Designing a minibinder against a fructose transporter IIA subunit

An isoleucine on a target helix sits at the centre of this site, with a hydrophobic patch on one side and a glycine-containing loop on the other. The target is PTS fructose transporter subunit IIA from Dielma fastidiosa, and the binder is a helical protein of 67 residues. Nothing here is measured: structures and outcomes alike are computed predictions.

Target sequence: MIGIAICTHSDFAQGLCNAVEMIAGPQEQLTALNFMGDIGLEEYGEQLKKAAEGFSDGCIFVTDLENATPFNAALMAIAYTDNVILSGASMPLMLELVIKRAGEGYTPESLAREVLQSHCDAVSLKTSREVFGS

Starting binder sequence: MSAMDRAAERVARFYQAAGQAERARKLLESAARHLGDYAEETGSPADERKFRSFLRLARRFFPDLEV

Structure prediction before any mutation:
């Protein structure tokens, strides 16, 4: 099963793991890697590499923001591997990942591409006028 | 039921309760289609059993689901 490492500023990663398990039930190979700002990019990147090494079928890194420290650490961690990065963590993204990764025959890239294709509209807007007419 | 089937059932129930039945349908349909394609590719009885178990679950939510 492809592992998921959530890499975010602060403990958002842990909060996201907790929310996923509230809805989907307990999840193996789902790891939160909080970037608390108490260590540098290189040391944090080594934590990401170690987490990915624990996943025998490869890893998807899920980050909160593109080009921020967690994303750049993940770039270092995926170098010369088949692992990938999805940036823009959300509940719909995570729920689809944890269900579909339990299917056979995915690579980290093929799973990530399928999930990304399904989530182009994960953000929506509602107004009182649209729902209630005023 | 597999761990996959149990998790998918929980998520599908959650989406339906949240008024997002179309999201539940798309999730179950695409997952079932992948499992079916993989079982056909490998010809494995174990993969076929996984596909049929998941498809049966998906059809409990959406009886007209085709893959």
């Amino acid at each position: 099963m492809i592992g998921i490492a959530i890499c975010t500023h602060s403990d958002f990663a842990q909060g996201l793991c907790n929310a996923v398990e509230m809805i989907a039930g307990p999840q193996e190979q789902l790891t939160a890697l909080n970037f608390m700002g108490d260590i540098g990019l290189e040391e944090y990147g080594e934590q990401l590499k170690k987490a990915a090494e624990g996943f025998s079928d490869g890893c998807i890194f899920v980050t909160d923001l593109e080009n921020a420290t967690p994303f750049n650490a993940a770039l270092m961690a995926i170098a010369y591997t088949d692992n990938v990065i999805l940036s823009g963590a959300s509940m719909p993204l995570m729920l689809e990942l944890v269900i579909k990764r339990a299917g056979e025959g995915y690579t980290p890239e093929s799973l990530a591409r399928e999930v990304l294709q399904s989530h182009c509209d994960a953000v929506s807007l509602k107004t009182s006028r649209e729902v209630f007419g005023s | 039921m597999s761990a996959m089937d149990r998790a998918a059932e929980r998520v599908a129930r959650f989406y339906q309760a949240a008024g997002q039945a179309e999201r539940a349908r798309k999730l179950l349909e695409s997952a079932a289609r992948h499992l079916g394609d993989y079982a056909e590719e490998t010809g494995s009885p174990a993969d076929e059993r996984k596909f049929r178990s998941f498809l049966r679950l998906a059809r409990r939510f959406f009886p007209d689901l085709e893959v």

Each trial makes one mutation in the reference, meaning the best binder so far, beginning with the starting sequence.

Trial 1. Problem: Binder His34, in helix 2, hydrogen-bonds to the backbone of target Glu104 and rests against target Tyr106. Is phenylalanine in place of His34 expected to increase affinity? Solution: No; a large decrease is expected. The model cannot place this variant confidently. Phenylalanine cannot make the hydrogen bond, which may matter.

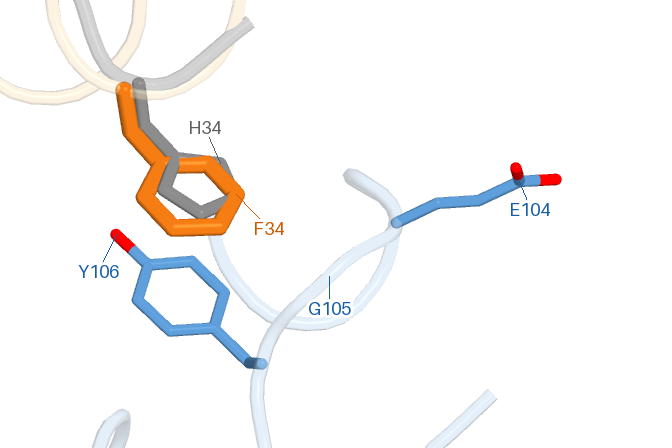
Phenylalanine in place of His34 near target Glu104, Gly105 and Tyr106, with the old side chain gray, the new one orange and target residues blue. Dashes in these pictures mark polar contacts in a single prediction; the text follows the consensus of the predictions, so the two can differ.

Trial 2. Problem: Binder Asp47, in helix 3, grazes target Glu104. Is serine in place of Asp47 likely to strengthen predicted binding? Solution: Yes, and this variant becomes the reference. Serine hydrogen-bonds to Glu104, probably turning repulsion between two acids into a favorable pairing.

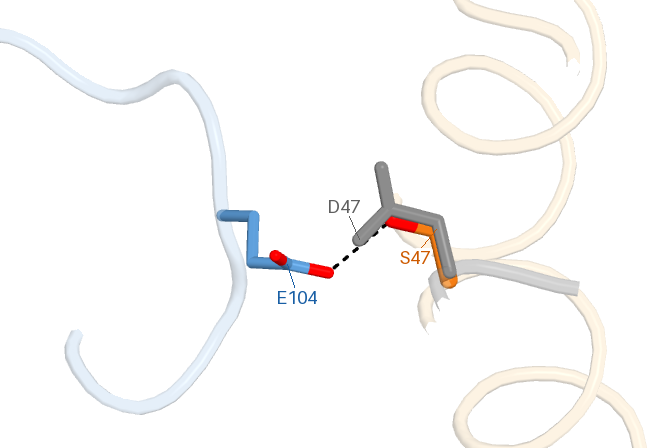
Serine in place of Asp47, beside target Glu104.

Trial 3. Problem: Binder Leu27, in helix 2, lies against target Glu96, Ile99 and Lys100. Is tyrosine in place of Leu27 a predicted improvement? Solution: No, it is a big step backward. Tyrosine hydrogen-bonds to the backbone of target Pro92 but leaves Lys100, while binder Arg23 loses Pro92. The ring may be too bulky.

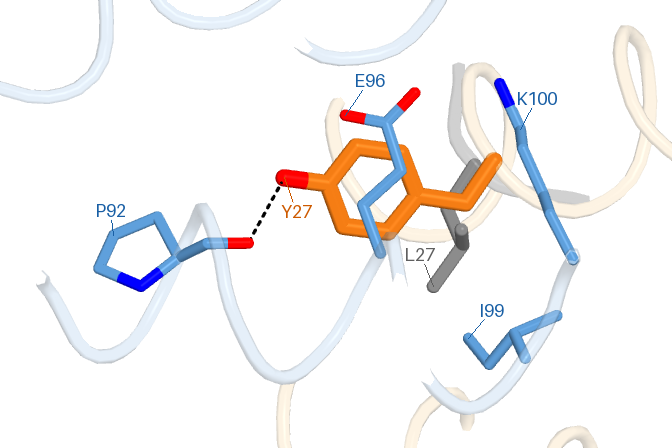
Tyrosine in place of Leu27, with target Pro92, Glu96, Ile99 and Lys100.

Trial 4. Problem: Binder Ala7, in helix 1, hardly reaches target Ala24, Gln27 and Ile99. With isoleucine in place of Ala7, is affinity predicted to rise or fall? Solution: It rises, and the reference now carries Ile7 and Ser47. Isoleucine settles against target Val98 and Ile99, apparently filling a hydrophobic gap, and binder Met4 also reaches Ile99.

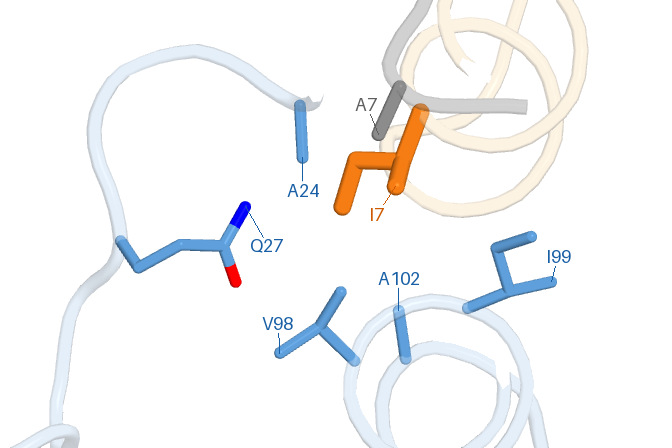
Isoleucine in place of Ala7, with target Ala24, Gln27, Val98 and Ile99.

Trial 5. Problem: Binder Leu27 now touches target Glu96 and Ile99. What is the verdict on glutamate in place of Leu27? Solution: Unfavorable, with much weaker predicted binding. No reliable pose emerges. A negative charge probably suits neither acidic Glu96 nor nonpolar Ile99.

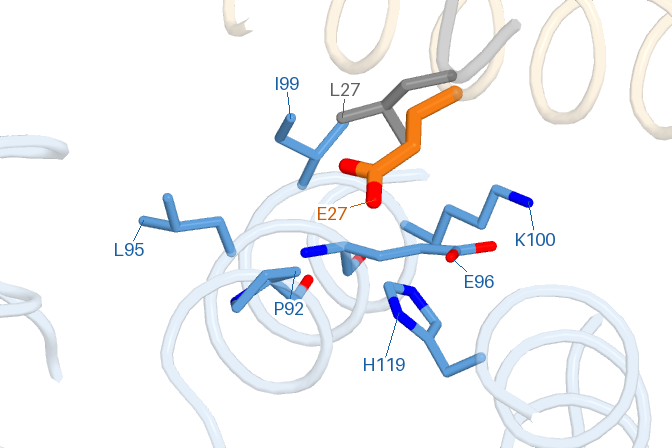
Glutamate in place of Leu27, laid onto the earlier pose near target Glu96, Ile99 and Lys100.

Trial 6. Problem: Binder Arg23, in helix 2, leans on target Pro92. Is valine in place of Arg23 expected to increase affinity? Solution: No; little change is expected, and the reference stays. Valine makes no lasting target contact, suggesting that the Pro92 contact contributes little.

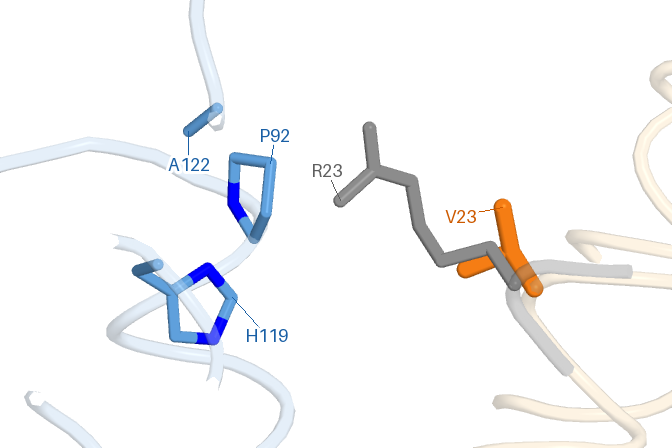
Valine in place of Arg23, near target Pro92, His119 and Ala122.

Trial 7. Problem: Binder His34 hydrogen-bonds to the backbone of target Glu104 and touches target Gly105 and Tyr106. Is tyrosine in place of His34 likely to strengthen binding? Solution: No, it is predicted to weaken it greatly. Tyrosine keeps the Tyr106 contact but bonds to the Gly105 backbone instead. Together with phenylalanine, this suggests that the loop needs histidine's smaller ring and particular hydrogen bond.

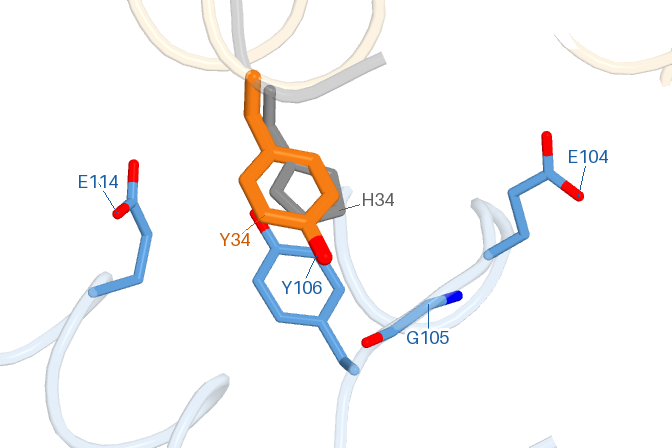
Tyrosine in place of His34, with target Glu104, Gly105 and Tyr106.

Trial 8. Problem: Binder Arg23 still rests on target Pro92. Is tryptophan in place of Arg23 a predicted improvement? Solution: No, it is on par, and is not kept. Tryptophan lies against target Ser118, Asp121 and Ala122 instead. Such different side chains faring alike suggests a tolerant edge position.

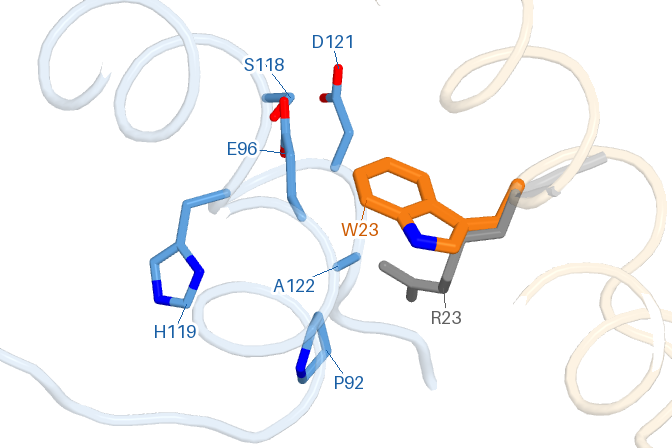
Tryptophan in place of Arg23, with target Pro92, Ser118, Asp121 and Ala122.

Trial 9. Problem: Binder Met4, in helix 1, covers target Ile99, Ala102 and Gly103. Does leucine in place of Met4 gain or lose predicted affinity? Solution: It loses affinity. Leucine touches the same residues, but binder Ala8 comes away from Ile99. A branched side chain may fit less easily than flexible methionine.

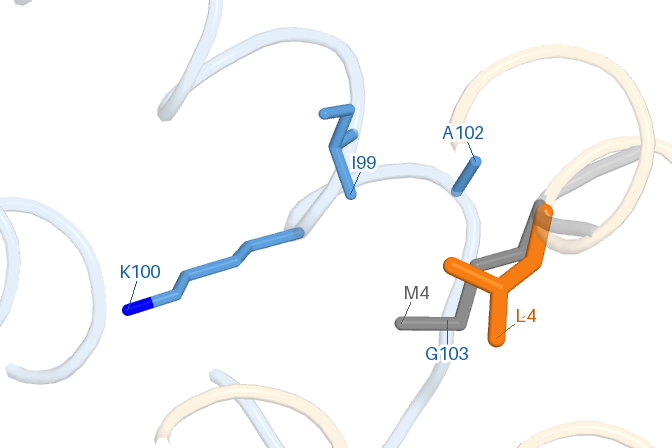
Leucine in place of Met4, with target Ile99, Ala102 and Gly103.

Trial 10. Problem: Binder Leu35, in helix 2, only brushes target Glu104. What is the verdict on histidine in place of Leu35? Solution: Unfavorable, with far weaker predicted binding. Histidine reaches target Gly103, but binder Ala8, Ala31 and His34 lose contacts with target Ile99, Lys100 and Gly105, respectively. The polar ring may disturb how the helices sit.

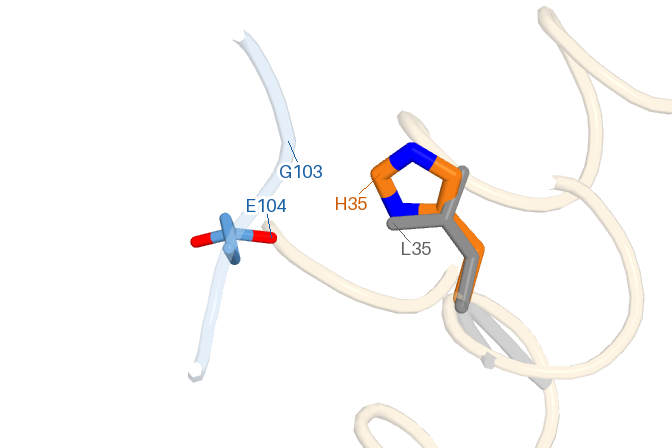
Histidine in place of Leu35, with target Gly103 and Glu104.

Trial 11. Problem: Binder Met4 spans target Ile99, Ala102 and Gly103. Is threonine in place of Met4 expected to increase affinity? Solution: No; a large decrease is expected. Threonine hydrogen-bonds to the backbones of Ala102 and Gly103 but misses Ile99. These bonds apparently cannot replace methionine's long hydrophobic reach.

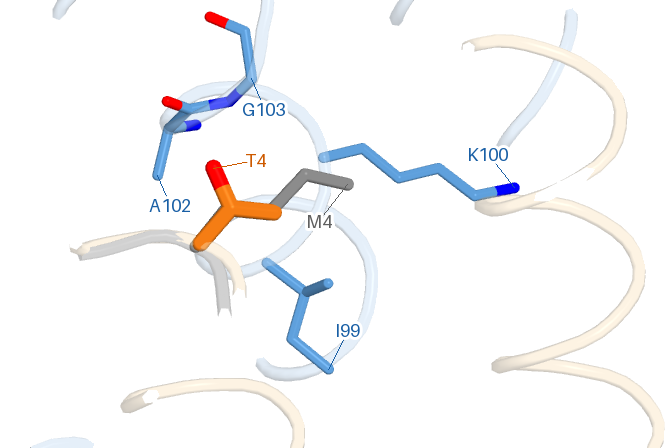
Threonine in place of Met4, with target Ile99, Ala102 and Gly103.

Trial 12. Problem: Binder Ile7 nestles against target Val98 and Ile99. Is leucine in place of Ile7 likely to strengthen binding? Solution: No, the model expects it to weaken. Leucine trades Val98 for target Ala24, while binder Ala8 loses Ile99 and binder Val11 loses Ala24. The two side chains are isomers, so shape is the likely cause.

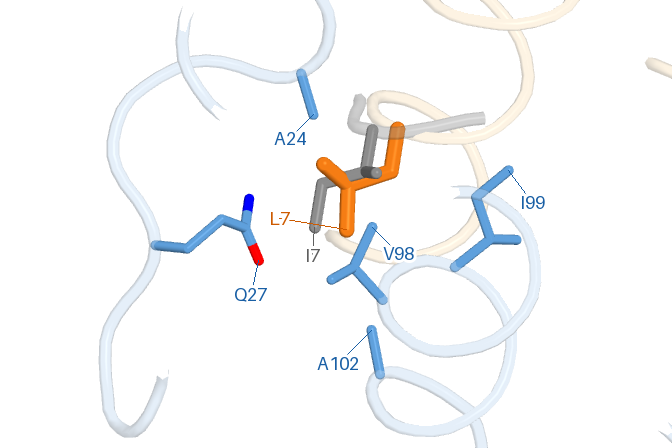
Leucine in place of Ile7, with target Ala24, Val98 and Ile99.

Trial 13. Problem: Binder Ala8, in helix 1, sits against target Ile99. Is isoleucine in place of Ala8 a predicted improvement? Solution: No, it is a major step backward. The new side chain only skims Ile99, and binder Met4 loses that contact. Extra bulk probably shifts the helix.

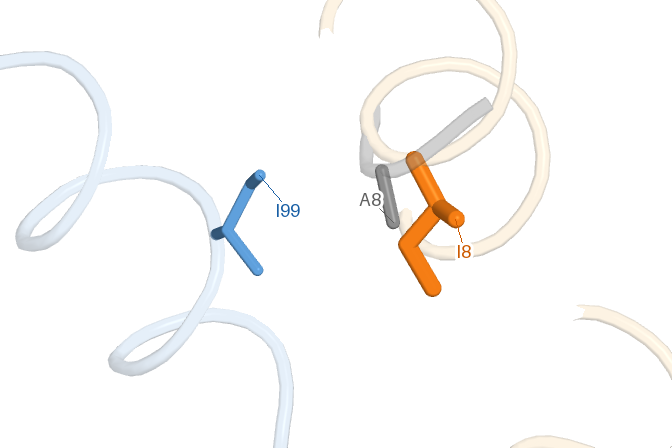
Isoleucine in place of Ala8, beside target Ile99.

Trial 14. Problem: Binder Ala8 meets target Ile99 with just a methyl group. Does glutamine in place of Ala8 gain or lose predicted affinity? Solution: It loses a great deal. Glutamine scarcely meets Ile99, although binder Phe54 now reaches it. Despite its flexibility, glutamine also seems too large.

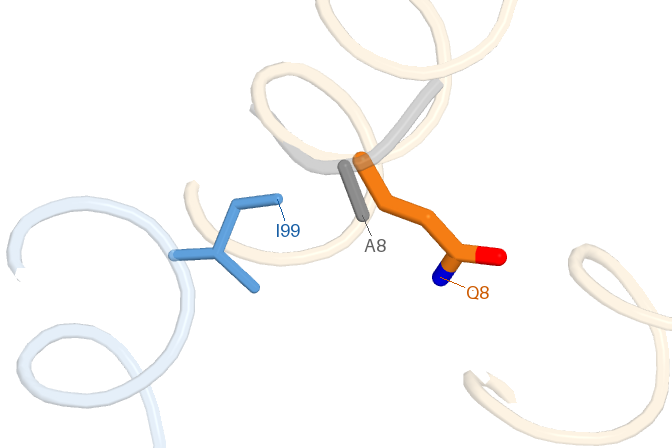
Glutamine in place of Ala8, beside target Ile99.

Trial 15. Problem: Binder Arg10, in helix 1, hydrogen-bonds to the backbone of target Ile23 and touches target Ala24. What is the verdict on valine in place of Arg10? Solution: Unfavorable, with much weaker predicted binding. Valine keeps Ala24 but loses the bond, and binder Ile7 comes away from target Val98. Arginine probably anchors this side of the interface.

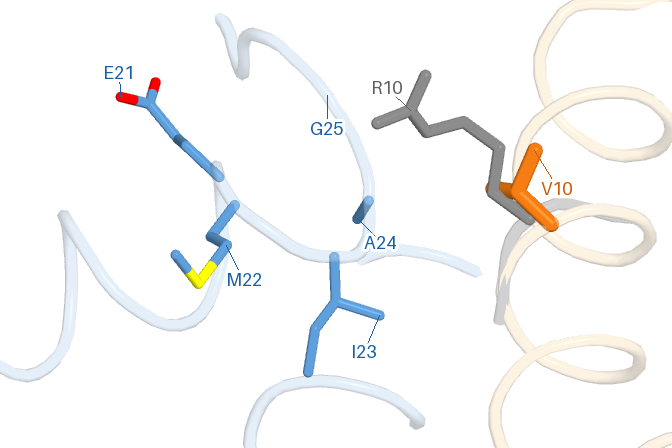
Valine in place of Arg10, with target Met22, Ile23 and Ala24.

Trial 16. Problem: Binder Arg10 reaches the backbone of target Ile23, where a target helix ends, and lies on target Ala24. Is threonine in place of Arg10 expected to increase affinity? Solution: No; a large decrease is expected. Threonine only grazes Ile23. Polarity alone seems insufficient without arginine's length and perhaps its charge.

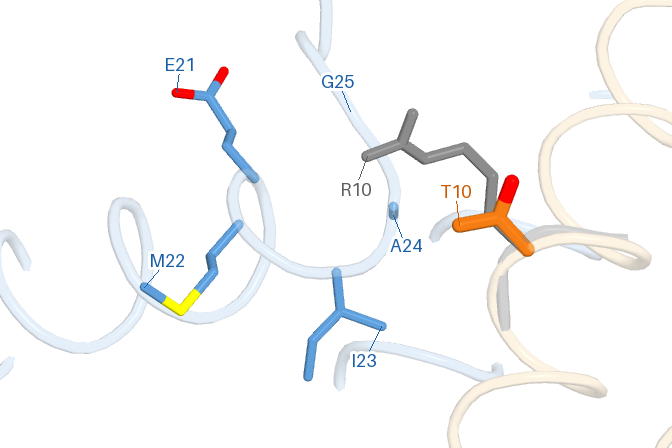
Threonine in place of Arg10, with target Met22, Ile23 and Ala24.

Trial 17. Problem: Binder Ala8 remains in contact with target Ile99. Is valine in place of Ala8 likely to strengthen binding? Solution: No, it is predicted to weaken it. Valine makes little contact with Ile99. It costs less than isoleucine or glutamine, consistent with a penalty that grows with size.

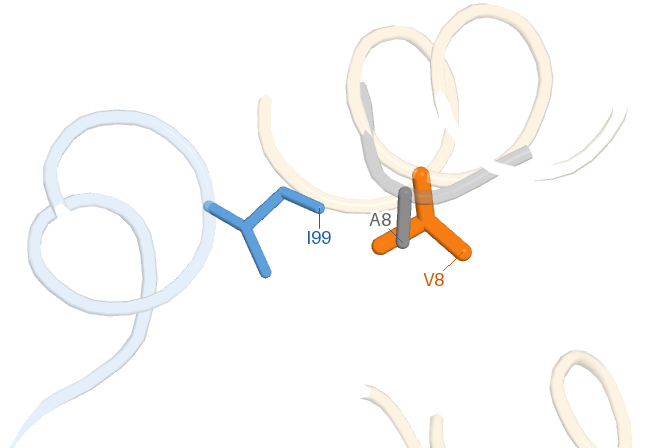
Valine in place of Ala8, beside target Ile99.

Trial 18. Problem: Binder Leu27 lies against target Glu96 and Ile99. Is valine in place of Leu27 a predicted improvement? Solution: Yes, and Val27 joins Ile7 and Ser47 in the reference. Valine touches only Glu96, so the contacts do not explain the gain. Given tyrosine and glutamate, a compact, uncharged side chain may simply fit best.

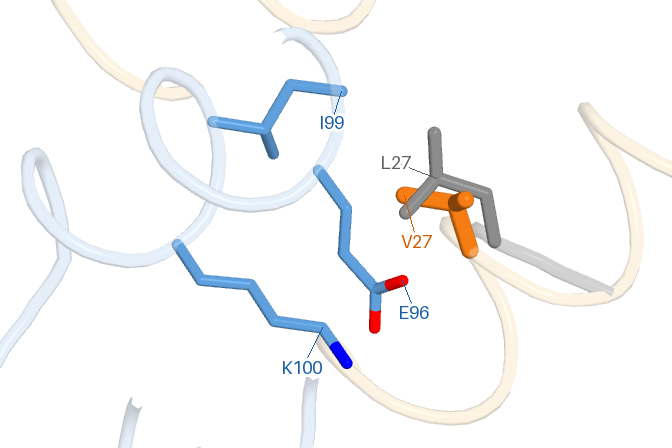
Valine in place of Leu27, with target Glu96, Ile99 and Lys100.

Trial 19. Problem: Binder Ser47 hydrogen-bonds to target Glu104. Does threonine in place of Ser47 gain or lose predicted affinity? Solution: Neither, so serine stays. Threonine keeps the bond, suggesting that either small hydroxyl-bearing side chain serves.

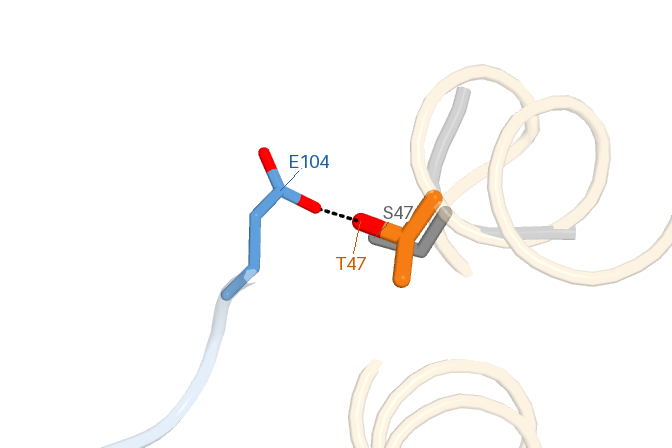
Threonine in place of Ser47, beside target Glu104.

The best design overall is the variant from trial 18, carrying Ile7, Val27 and Ser47. Its interface is confidently modelled, and it is predicted to bind far better than the starting design.

Final binder sequence: MSAMDRIAERVARFYQAAGQAERARKVLESAARHLGDYAEETGSPASERKFRSFLRLARRFFPDLEV

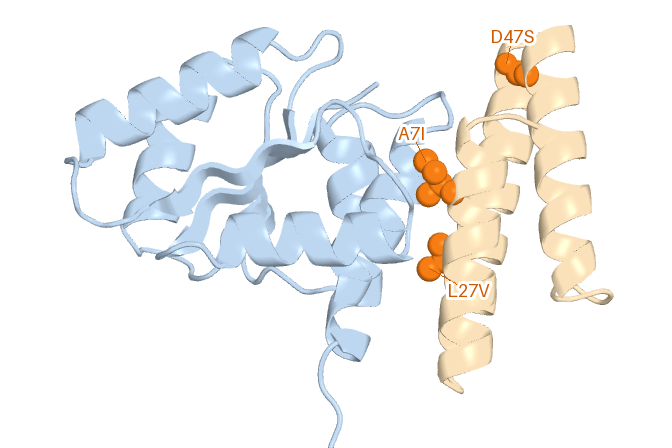
The final complex, with the target pale blue, the binder pale orange and the side chains that differ from the start as orange spheres.

The predictions favor a closely fitted hydrophobic surface around target Ile99: flexible methionine at binder position 4, isoleucine at 7, small alanine at 8 and compact valine nearby at 27. Binder Val11, Phe14 and Tyr15 extend this surface over target Ile23, Ala24 and Leu95, although they are untested.

On either side, the predictions favor specific polar contacts. Binder Arg10 bonds to the backbone of target Ile23 and Ala24, and binder His34 to the backbone of target Glu104. The Glu104 side chain pairs with serine or threonine at binder position 47 and forms a salt bridge with binder Lys50. Binder position 23 appears tolerant.

In the binder, the predictions argue against enlarging Ala8, shortening Met4 or Arg10, leucine at 7, larger rings at 34, tyrosine at 27, histidine at 35, and acids at 27 or 47, which face target glutamates. A new hydrogen bond does not appear to make up for a poorer fit.